# Redesigning a nanobody against a DUF6631 family protein

The target is a DUF6631 family protein from Enterobacteriaceae: MMAEKNDDLTALISERDITINGESIVIHEYNFRDTLKYHREILCIVNKLTDVLMDKSEISTDEIKSIIADHYDIVVTLVAGSVNKSVEWVNGINGQDAVDLFDWWWVVNSPFFITAVKRQEIYRDIRRKKAADKKGQMPD

The starting nanobody, numbered sequentially along the chain, is: EVQLVESGGGVVQPGGSLRLSCVASRIHVALHNFAWYRQTPGNQRDWLATILLFGRKYYADSVKGRFTVSRDNAKNTVYLQMNSLRPEDTALYYCRDFTFGYWGQGTLVTVSS

Backbone model:
Amino acid sequence: MMAEKNDDLTALISERDITINGESIVIHEYNFRDTLKYHREILCIVNKLTDVLMDKSEISTDEIKSIIADHYDIVVTLVAGSVNKSVEWVNGINGQDAVDLFDWWWVVNSPFFITAVKRQEIYRDIRRKKAADKKGQMPD
Amino acid sequence: EVQLVESGGGVVQPGGSLRLSCVASRIHVALHNFAWYRQTPGNQRDWLATILLFGRKYYADSVKGRFTVSRDNAKNTVYLQMNSLRPEDTALYYCRDFTFGYWGQGTLVTVSS
Repeated sequence: MMAEKNDDLTALISERDITINGESIVIHEYNFRDTLKYHREILCIVNKLTDVLMDKSEISTDEIKSIIADHYDIVVTLVAGSVNKSVEWVNGINGQDAVDLFDWWWVVNSPFFITAVKRQEIYRDIRRKKAADKKGQMPD
Repeated sequence: EVQLVESGGGVVQPGGSLRLSCVASRIHVALHNFAWYRQTPGNQRDWLATILLFGRKYYADSVKGRFTVSRDNAKNTVYLQMNSLRPEDTALYYCRDFTFGYWGQGTLVTVSS
């Protein structure tokens, strides 16, 4: 008898069915309405990820987990939105089910976040170049 | 450009161990989702193991209990520890970033007397 298969792991994923607390739920990639609704939350996480990734040539173990811990309420709001559940439902998930929920939320939505981080890195590099050029033109 | 470079393959006796490494460039291993695959000639790539951001790991039945996937975000590297190797584990081993679908070029593992 074949055990559990991860047959969808070879494809890019825009949504995922998983079982959490014995309940079948669907994790969705954020659509345009979600990006407007959660604009401030998304921007916060994108900026914090960008801060860590641009400030260090090496990323120590658990730095990403530290961002999550420092901004837990924001991350829970984003996860709740992706699964169409309340914040209270998300906060009620414990143990391995919580790890599974947050991991699969990231699998579904990481292309969106990573693309946003890359865009922010480009923006910050352009700003740094502008500041350097302006500084070189300023009289003492 | 993004590159995934596998290493650590070689010839090993049955029952032996190897650790494969996959070094990534121009992507951050800390943010991406990774899996290991293997391929024998004339066959499709077989999925072996997956590691997700918050620590969830999945294994194919054929390697469960013998192989361990892990990563070191500071070294931008994903690992596959392979123990209790068998002749049927002989294959070309690939890592894959399945966040955007990048593949490495593979490292050969040969298990024989």

All structures and binding outcomes here are computational estimates, and none has been measured.

## Round 1: A30V

The binder's Ala30, in CDR1, rests against target Ile64. A30V is expected to strengthen the complex, and the variant becomes the incumbent. Valine keeps that contact, probably covering the hydrophobic neighbor better, and binder Arg71 and Phe98 pick up contacts elsewhere.

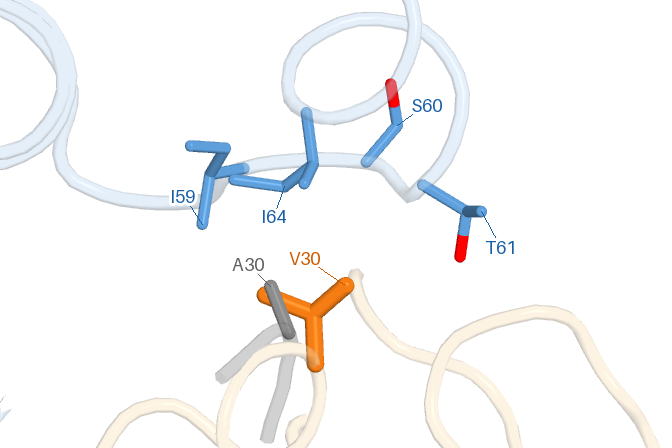
A30V beside target Ile59, Ser60, Thr61 and Ile64, with the old side chain gray, the new one orange and the target's residues blue. Only one of the repeated predictions is pictured each time, with dashes for its possible hydrogen bonds; the discussion ignores those that don't recur across predictions.

## Round 2: L52N

In CDR2, Leu52 lies across target Asp103, Trp104 and Val107. Checked in silico, L52N looks like a major downgrade. Asparagine hydrogen-bonds to Asp103 but gives up the packing, and one polar bond seems a poor trade for covering tryptophan and valine.

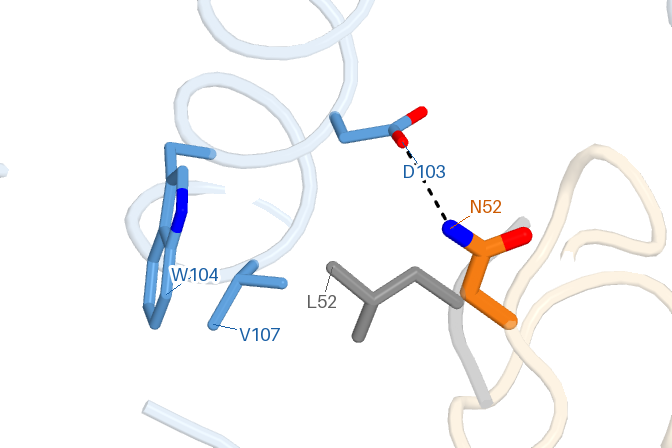
L52N with target Asp103, Trp104 and Val107.

## Round 3: V30T

The incumbent's Val30 touches target Ile64. With V30T, predicted binding moves neither up nor down, so valine stays. Threonine contacts target Ile59 instead and hydrogen-bonds to its backbone, suggesting that a small branched side chain fits here with or without a hydroxyl.

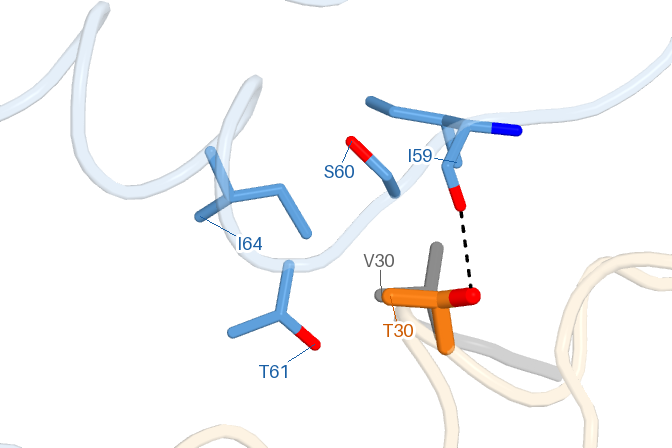
V30T with target Ile59, Ser60, Thr61 and Ile64.

## Round 4: F98L

Phe98, in CDR3, meets target Leu9 and Thr10. Introducing F98L weakens modelled binding. Leucine retains only Leu9, and binder Asn33 loses target Val107 and Ser110, so the ring may help support its neighbors in this design.

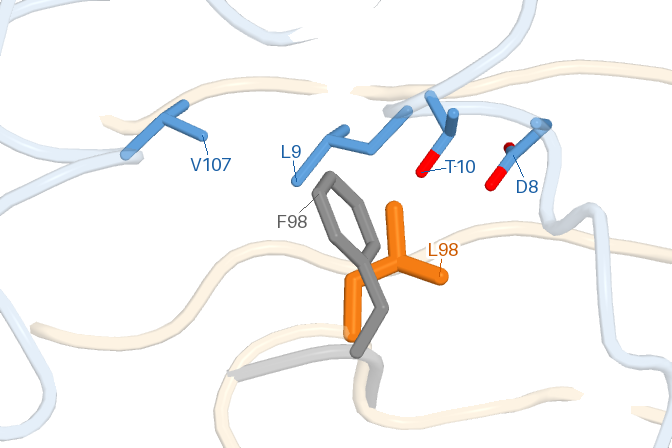
F98L with target Asp8, Leu9, Thr10 and Val107.

## Round 5: H28M, F54R, R96T and F98N

Binder His28 touches the target's Leu53, while Phe54 sits against target Lys65, Ile68, Phe102 and Asp103. Arg96 hydrogen-bonds to target Thr10, and Phe98 covers Leu9 and Thr10. The computed outcome of replacing all four is a heavy loss. No reliable binding pose emerges. Trading two aromatic rings for polar groups could be responsible, but no single replacement can be blamed.

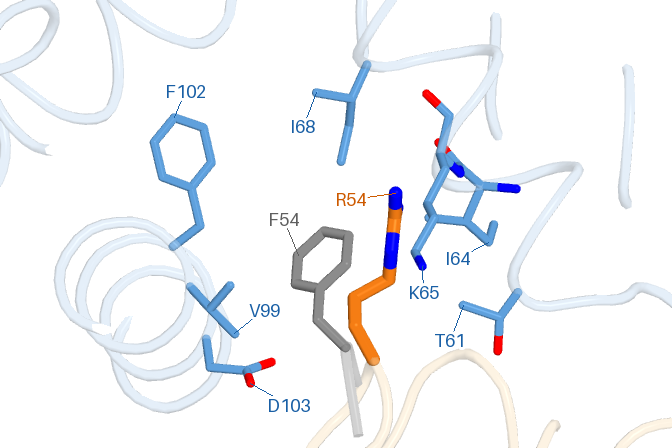
F54R, with the variant laid onto the earlier pose, near target Lys65, Ile68, Phe102 and Asp103.

## Round 6: F54N

Besides packing into that patch, Phe54 in CDR2 makes a backbone hydrogen bond to target Asp103. Predicted affinity for F54N falls sharply. The binder shifts, leaving asparagine against target Asp103 and Val107 and pulling binder Leu31 off target Trp106. A hydrophobic side chain here probably helps seat the loop.

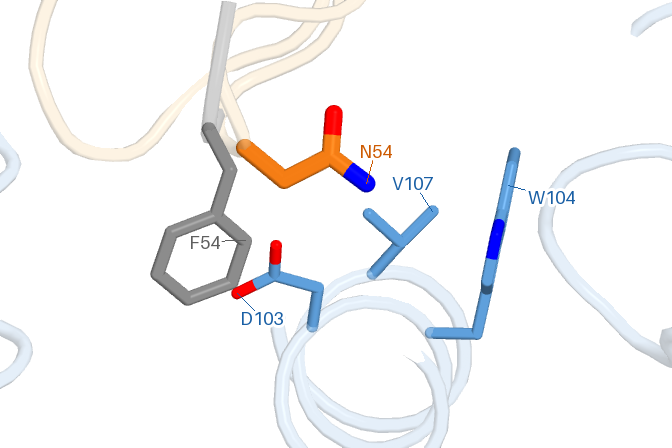
F54N, with the old binder laid onto the new pose, near target Asp103, Trp104 and Val107.

## Round 7: F54L

The same Phe54, against target Lys65, Ile68, Phe102 and Asp103, now becomes leucine. F54L is expected to tighten the complex and takes over as the incumbent. Leucine touches target Val99 and Asp103 and preserves the backbone bond. Its contacts alone don't explain the gain, though a smaller hydrophobic group may fit more comfortably.

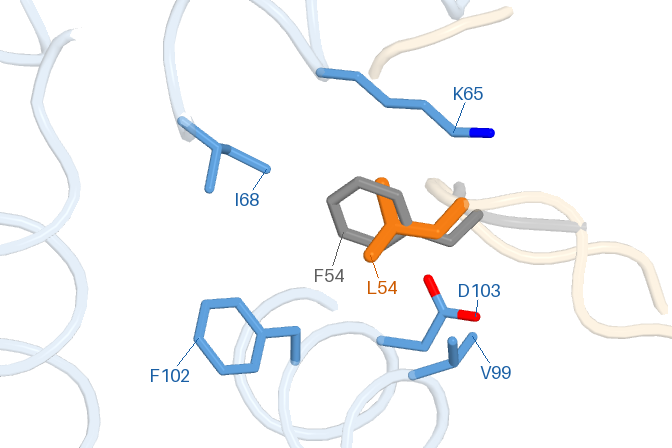
F54L with target Lys65, Ile68, Val99, Phe102 and Asp103.

## Round 8: L52D

Leu52 still covers target Asp103, Trp104 and Val107. In silico, L52D looks far poorer than the incumbent, and the binder finds no dependable pose. Aspartate would remove hydrophobic packing and put a negative charge beside Asp103, both likely costs.

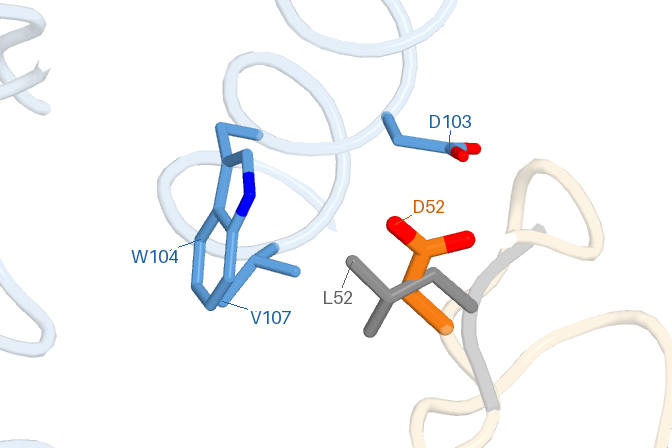
L52D, with the variant laid onto the earlier pose, near target Asp103, Trp104 and Val107.

## Round 9: L52R, L53M, L54M and R96Y

Between them, the binder's three CDR2 leucines touch target Ile64, Val99, Asp103, Trp104, Trp106 and Val107, while Arg96 grazes target Thr10. With these replacements, predicted binding heads downward. Arg52 forms a salt bridge with target Asp7 and Tyr96 bonds to Thr10, but neither methionine keeps its backbone bond to Asp103. Loosening that anchor may outweigh the additions.

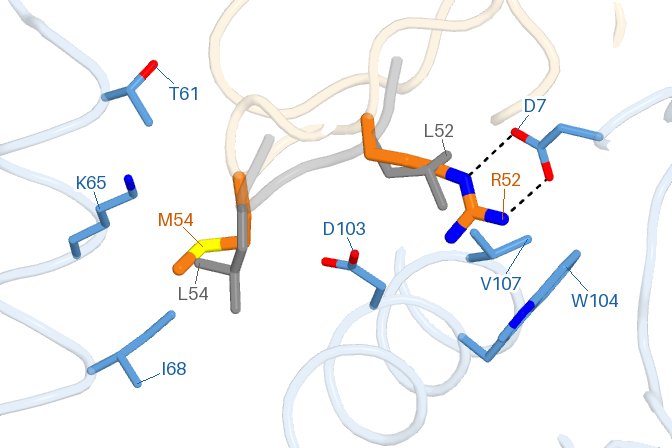
L54M and L52R with target Asp7, Lys65, Ile68, Asp103, Trp104 and Val107.

## Round 10: L31F, L53W, R56K and Y58I

Binder Leu31, in CDR1, contacts target Trp106 and Ile114, and binder Leu53 contacts Ile64 and Trp106. Further along CDR2, Arg56 pairs with target Asp100, and Tyr58 touches Met2 and hydrogen-bonds to Trp104. Together, the replacements greatly weaken modelled binding. The new rings reach more of the target and lysine keeps the salt bridge, but Ile58 cannot make tyrosine's hydrogen bond. The contacts don't account for so large a drop.

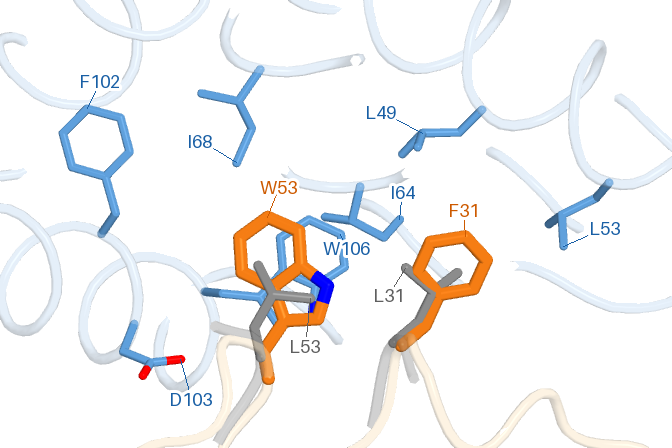
L31F and L53W with target Leu49, Leu53, Ile64, Ile68 and Trp106.

## Round 11: F98L

In the current incumbent, Phe98 touches only target Leu9. The computed result of F98L is a loss. Leucine keeps that contact, but hydrogen bonds from binder Asn33 to target Ser110 and binder Arg71 to target Thr61 disappear, again suggesting an indirect effect.

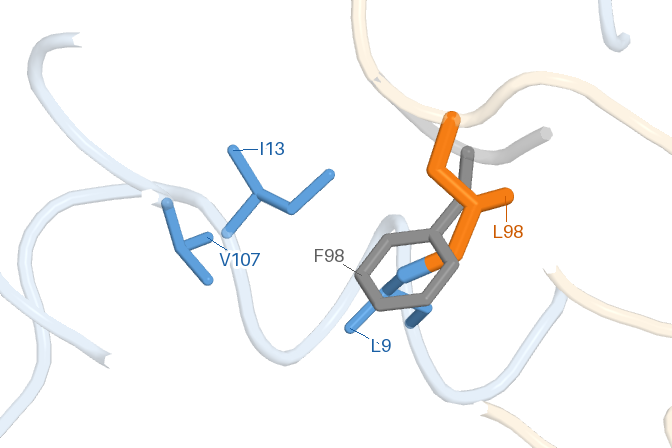
F98L with target Leu9, Ile13 and Val107.

## Round 12: L53S

Binder Leu53 nestles against target Ile64 and Trp106, with its backbone bonded to Asp103. Predicted affinity goes down with L53S. Serine hydrogen-bonds to Trp106 but loses all the original contacts, and is probably too small and polar to fill this space.

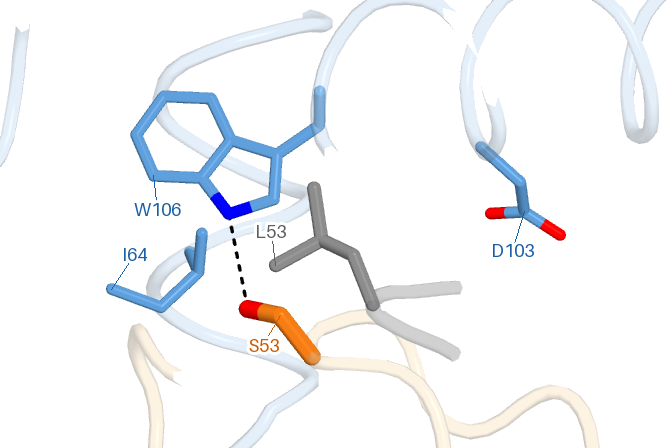
L53S with target Ile64, Asp103 and Trp106.

## Round 13: H32Y, N33P, L52F and Y58Q

In CDR1, His32 touches target Ile114, and Asn33 contacts Val107 and Ser110. In CDR2, Leu52 covers target Asp103, Trp104 and Val107, and Tyr58 meets Met2 and Trp104. This combination is expected to strengthen the complex, and all four replacements enter the incumbent.

Tyr32 adds a hydrogen bond to target Lys118, Pro33 presses against Trp106 and Val107, and Phe52 keeps leucine's partners, while Gln58 makes little contact. Binder Leu53 and Leu54 trade their backbone bonds to Asp103 for packing on target Phe102. Better hydrophobic coverage may explain the gain, but the credit cannot be divided.

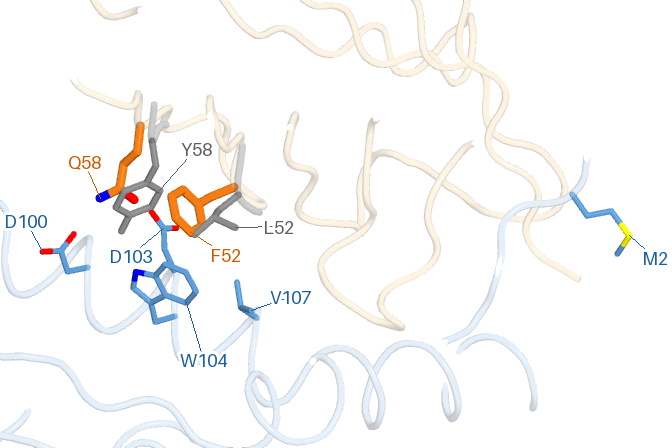
L52F and Y58Q with target Met2, Asp100, Asp103, Trp104 and Val107.

## Round 14: F98L

Phe98 now lies against target Trp104 and Val107. This time F98L looks like a wash in silico, and phenylalanine stays. Leucine only brushes target Leu12 and Val107. The ring may matter less now that proline has replaced binder Asn33, whose contacts were lost both earlier times.

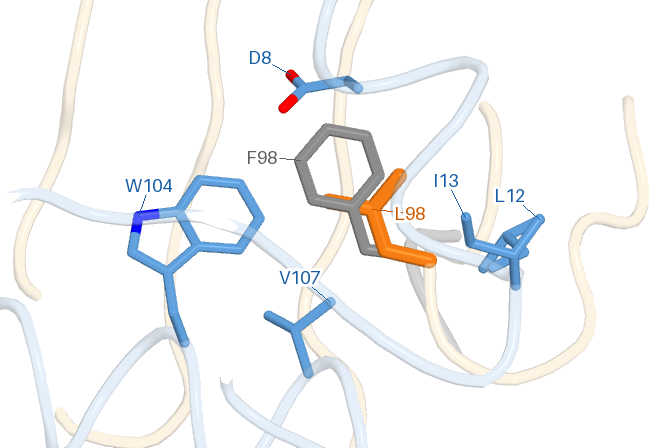
F98L with target Asp8, Leu12, Ile13, Trp104 and Val107.

## Round 15: Y102W

Binder Tyr102, in CDR3, has no lasting contact with the target. Predicted binding holds level with Y102W, so the incumbent stands. Tryptophan finds no steady partner either, which likely explains the lack of effect.

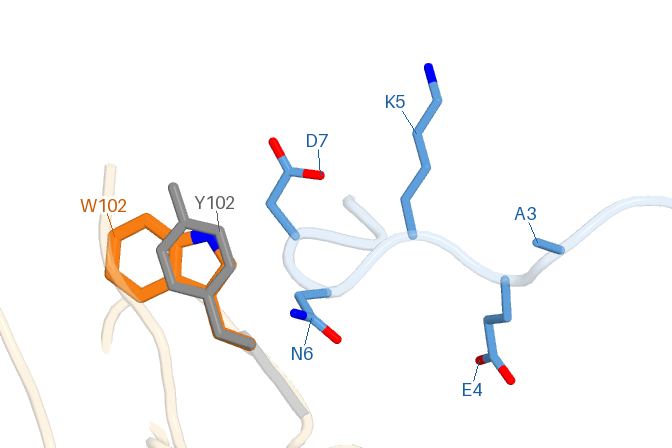
Y102W with target Ala3, Glu4, Lys5, Asn6 and Asp7.

## Round 16: V30I, F52L, L53M and F98V

Binder Val30 touches target Ile59 and Ile64, and binder Leu53 touches Ile64, Phe102 and Trp106. Phe52 and Phe98 share target Trp104 and Val107. Introducing this set weakens modelled binding. The pose shifts: Ile30 spreads onto target Ser60 and Thr61 and Leu52 keeps its partners, but Met53 loses Phe102 and Val98 loses steady contact. Backbone bonds to target Asp103 return, apparently without making up for the lost packing.

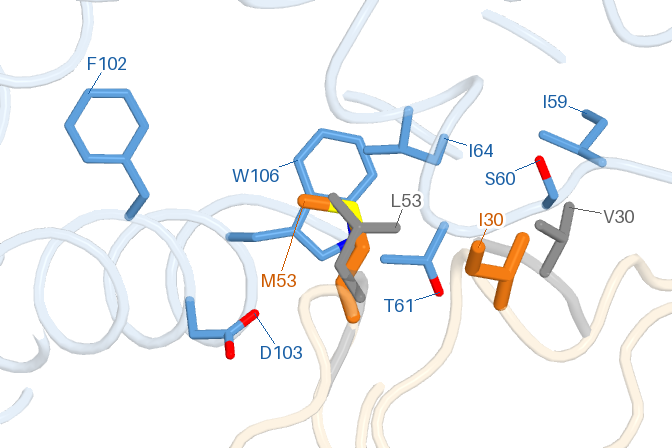
V30I and L53M with target Ile59, Ser60, Thr61, Ile64, Phe102 and Trp106.

## Round 17: V30I, L53M, L54F and F98V

Binder Val30, Leu53 and Phe98 start from those same contacts, and Leu54 lies against target Ile64, Lys65 and Phe102. The computed outcome is a large loss. Ile30 adds target Ser60, Met53 again loses Phe102, and Val98 hardly reaches the target. Phe54 swaps Ile64 and Lys65 for Ile68 and Asp103. The result agrees with the earlier preference for leucine at 54, without isolating it.

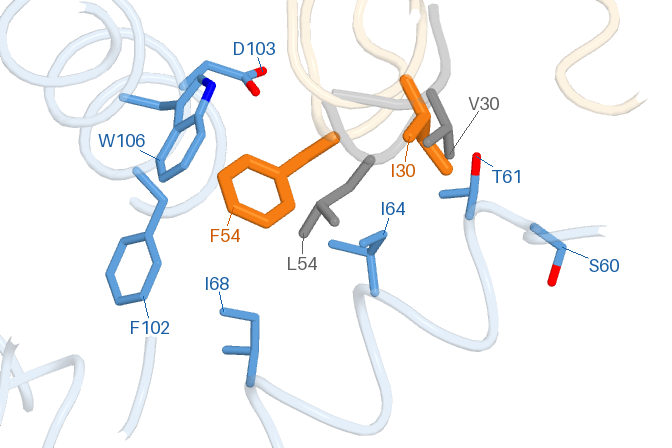
L54F and V30I with target Ser60, Ile64, Ile68, Phe102 and Asp103.

## Round 18: F52R

Phe52 spans target Asp103, Trp104 and Val107. Predicted affinity drops steeply with F52R. Arginine stays near Asp103 and Trp104 but forms no salt bridge and loses Val107. Even beside an acidic residue, this position seems to need a hydrophobic side chain.

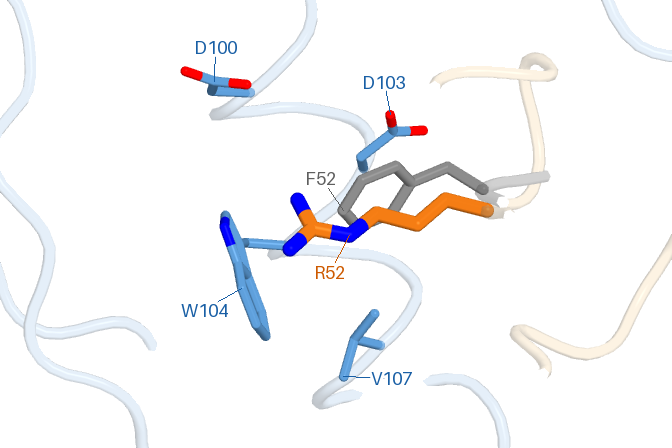
F52R with target Asp100, Asp103, Trp104 and Val107.

## The final design

The best design comes from round 13 and carries A30V, H32Y, N33P, L52F, F54L and Y58Q. It has a confidently modelled interface and is predicted to bind far better than the starting nanobody.

Its sequence is: EVQLVESGGGVVQPGGSLRLSCVASRIHVVLYPFAWYRQTPGNQRDWLATIFLLGRKQYADSVKGRFTVSRDNAKNTVYLQMNSLRPEDTALYYCRDFTFGYWGQGTLVTVSS

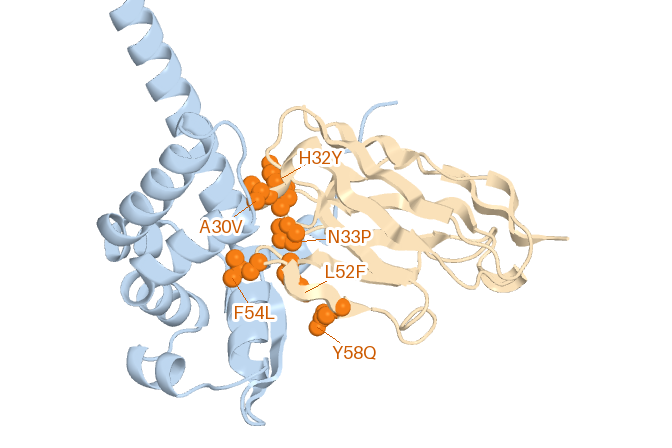
The final complex, with the target pale blue, the binder pale orange and the side chains that differ from the start as orange spheres.

## What this target wants

The predictions favor hydrophobic coverage of the target's helices, led by CDR2. Binder position 52 suits leucine or phenylalanine over target Trp104 and Val107. Leucines at 53 and 54 cover target Ile64 and Phe102, with 53 also reaching Trp106. In CDR1, position 30 favors a small branched residue, valine or threonine. Tyr32 and Pro33 belong to a favorable combination, though neither is tested alone.

In the final model, binder Leu31, Thr99 and Phe100 gather around target Ile114, and Phe98 adds packing on Trp104 and Val107, though leucine does about as well there. Polar contacts complete the interface: binder Arg56 with target Asp100 and Asp103, His28 with Glu121, Tyr32 with Lys118, and Thr99 with Ser110.

The predictions argue against asparagine, aspartate or arginine at binder position 52, serine at 53 and asparagine at 54. They offer no reward for a larger ring at 102, and they favor keeping the central hydrophobic packing over trading it for a new hydrogen bond.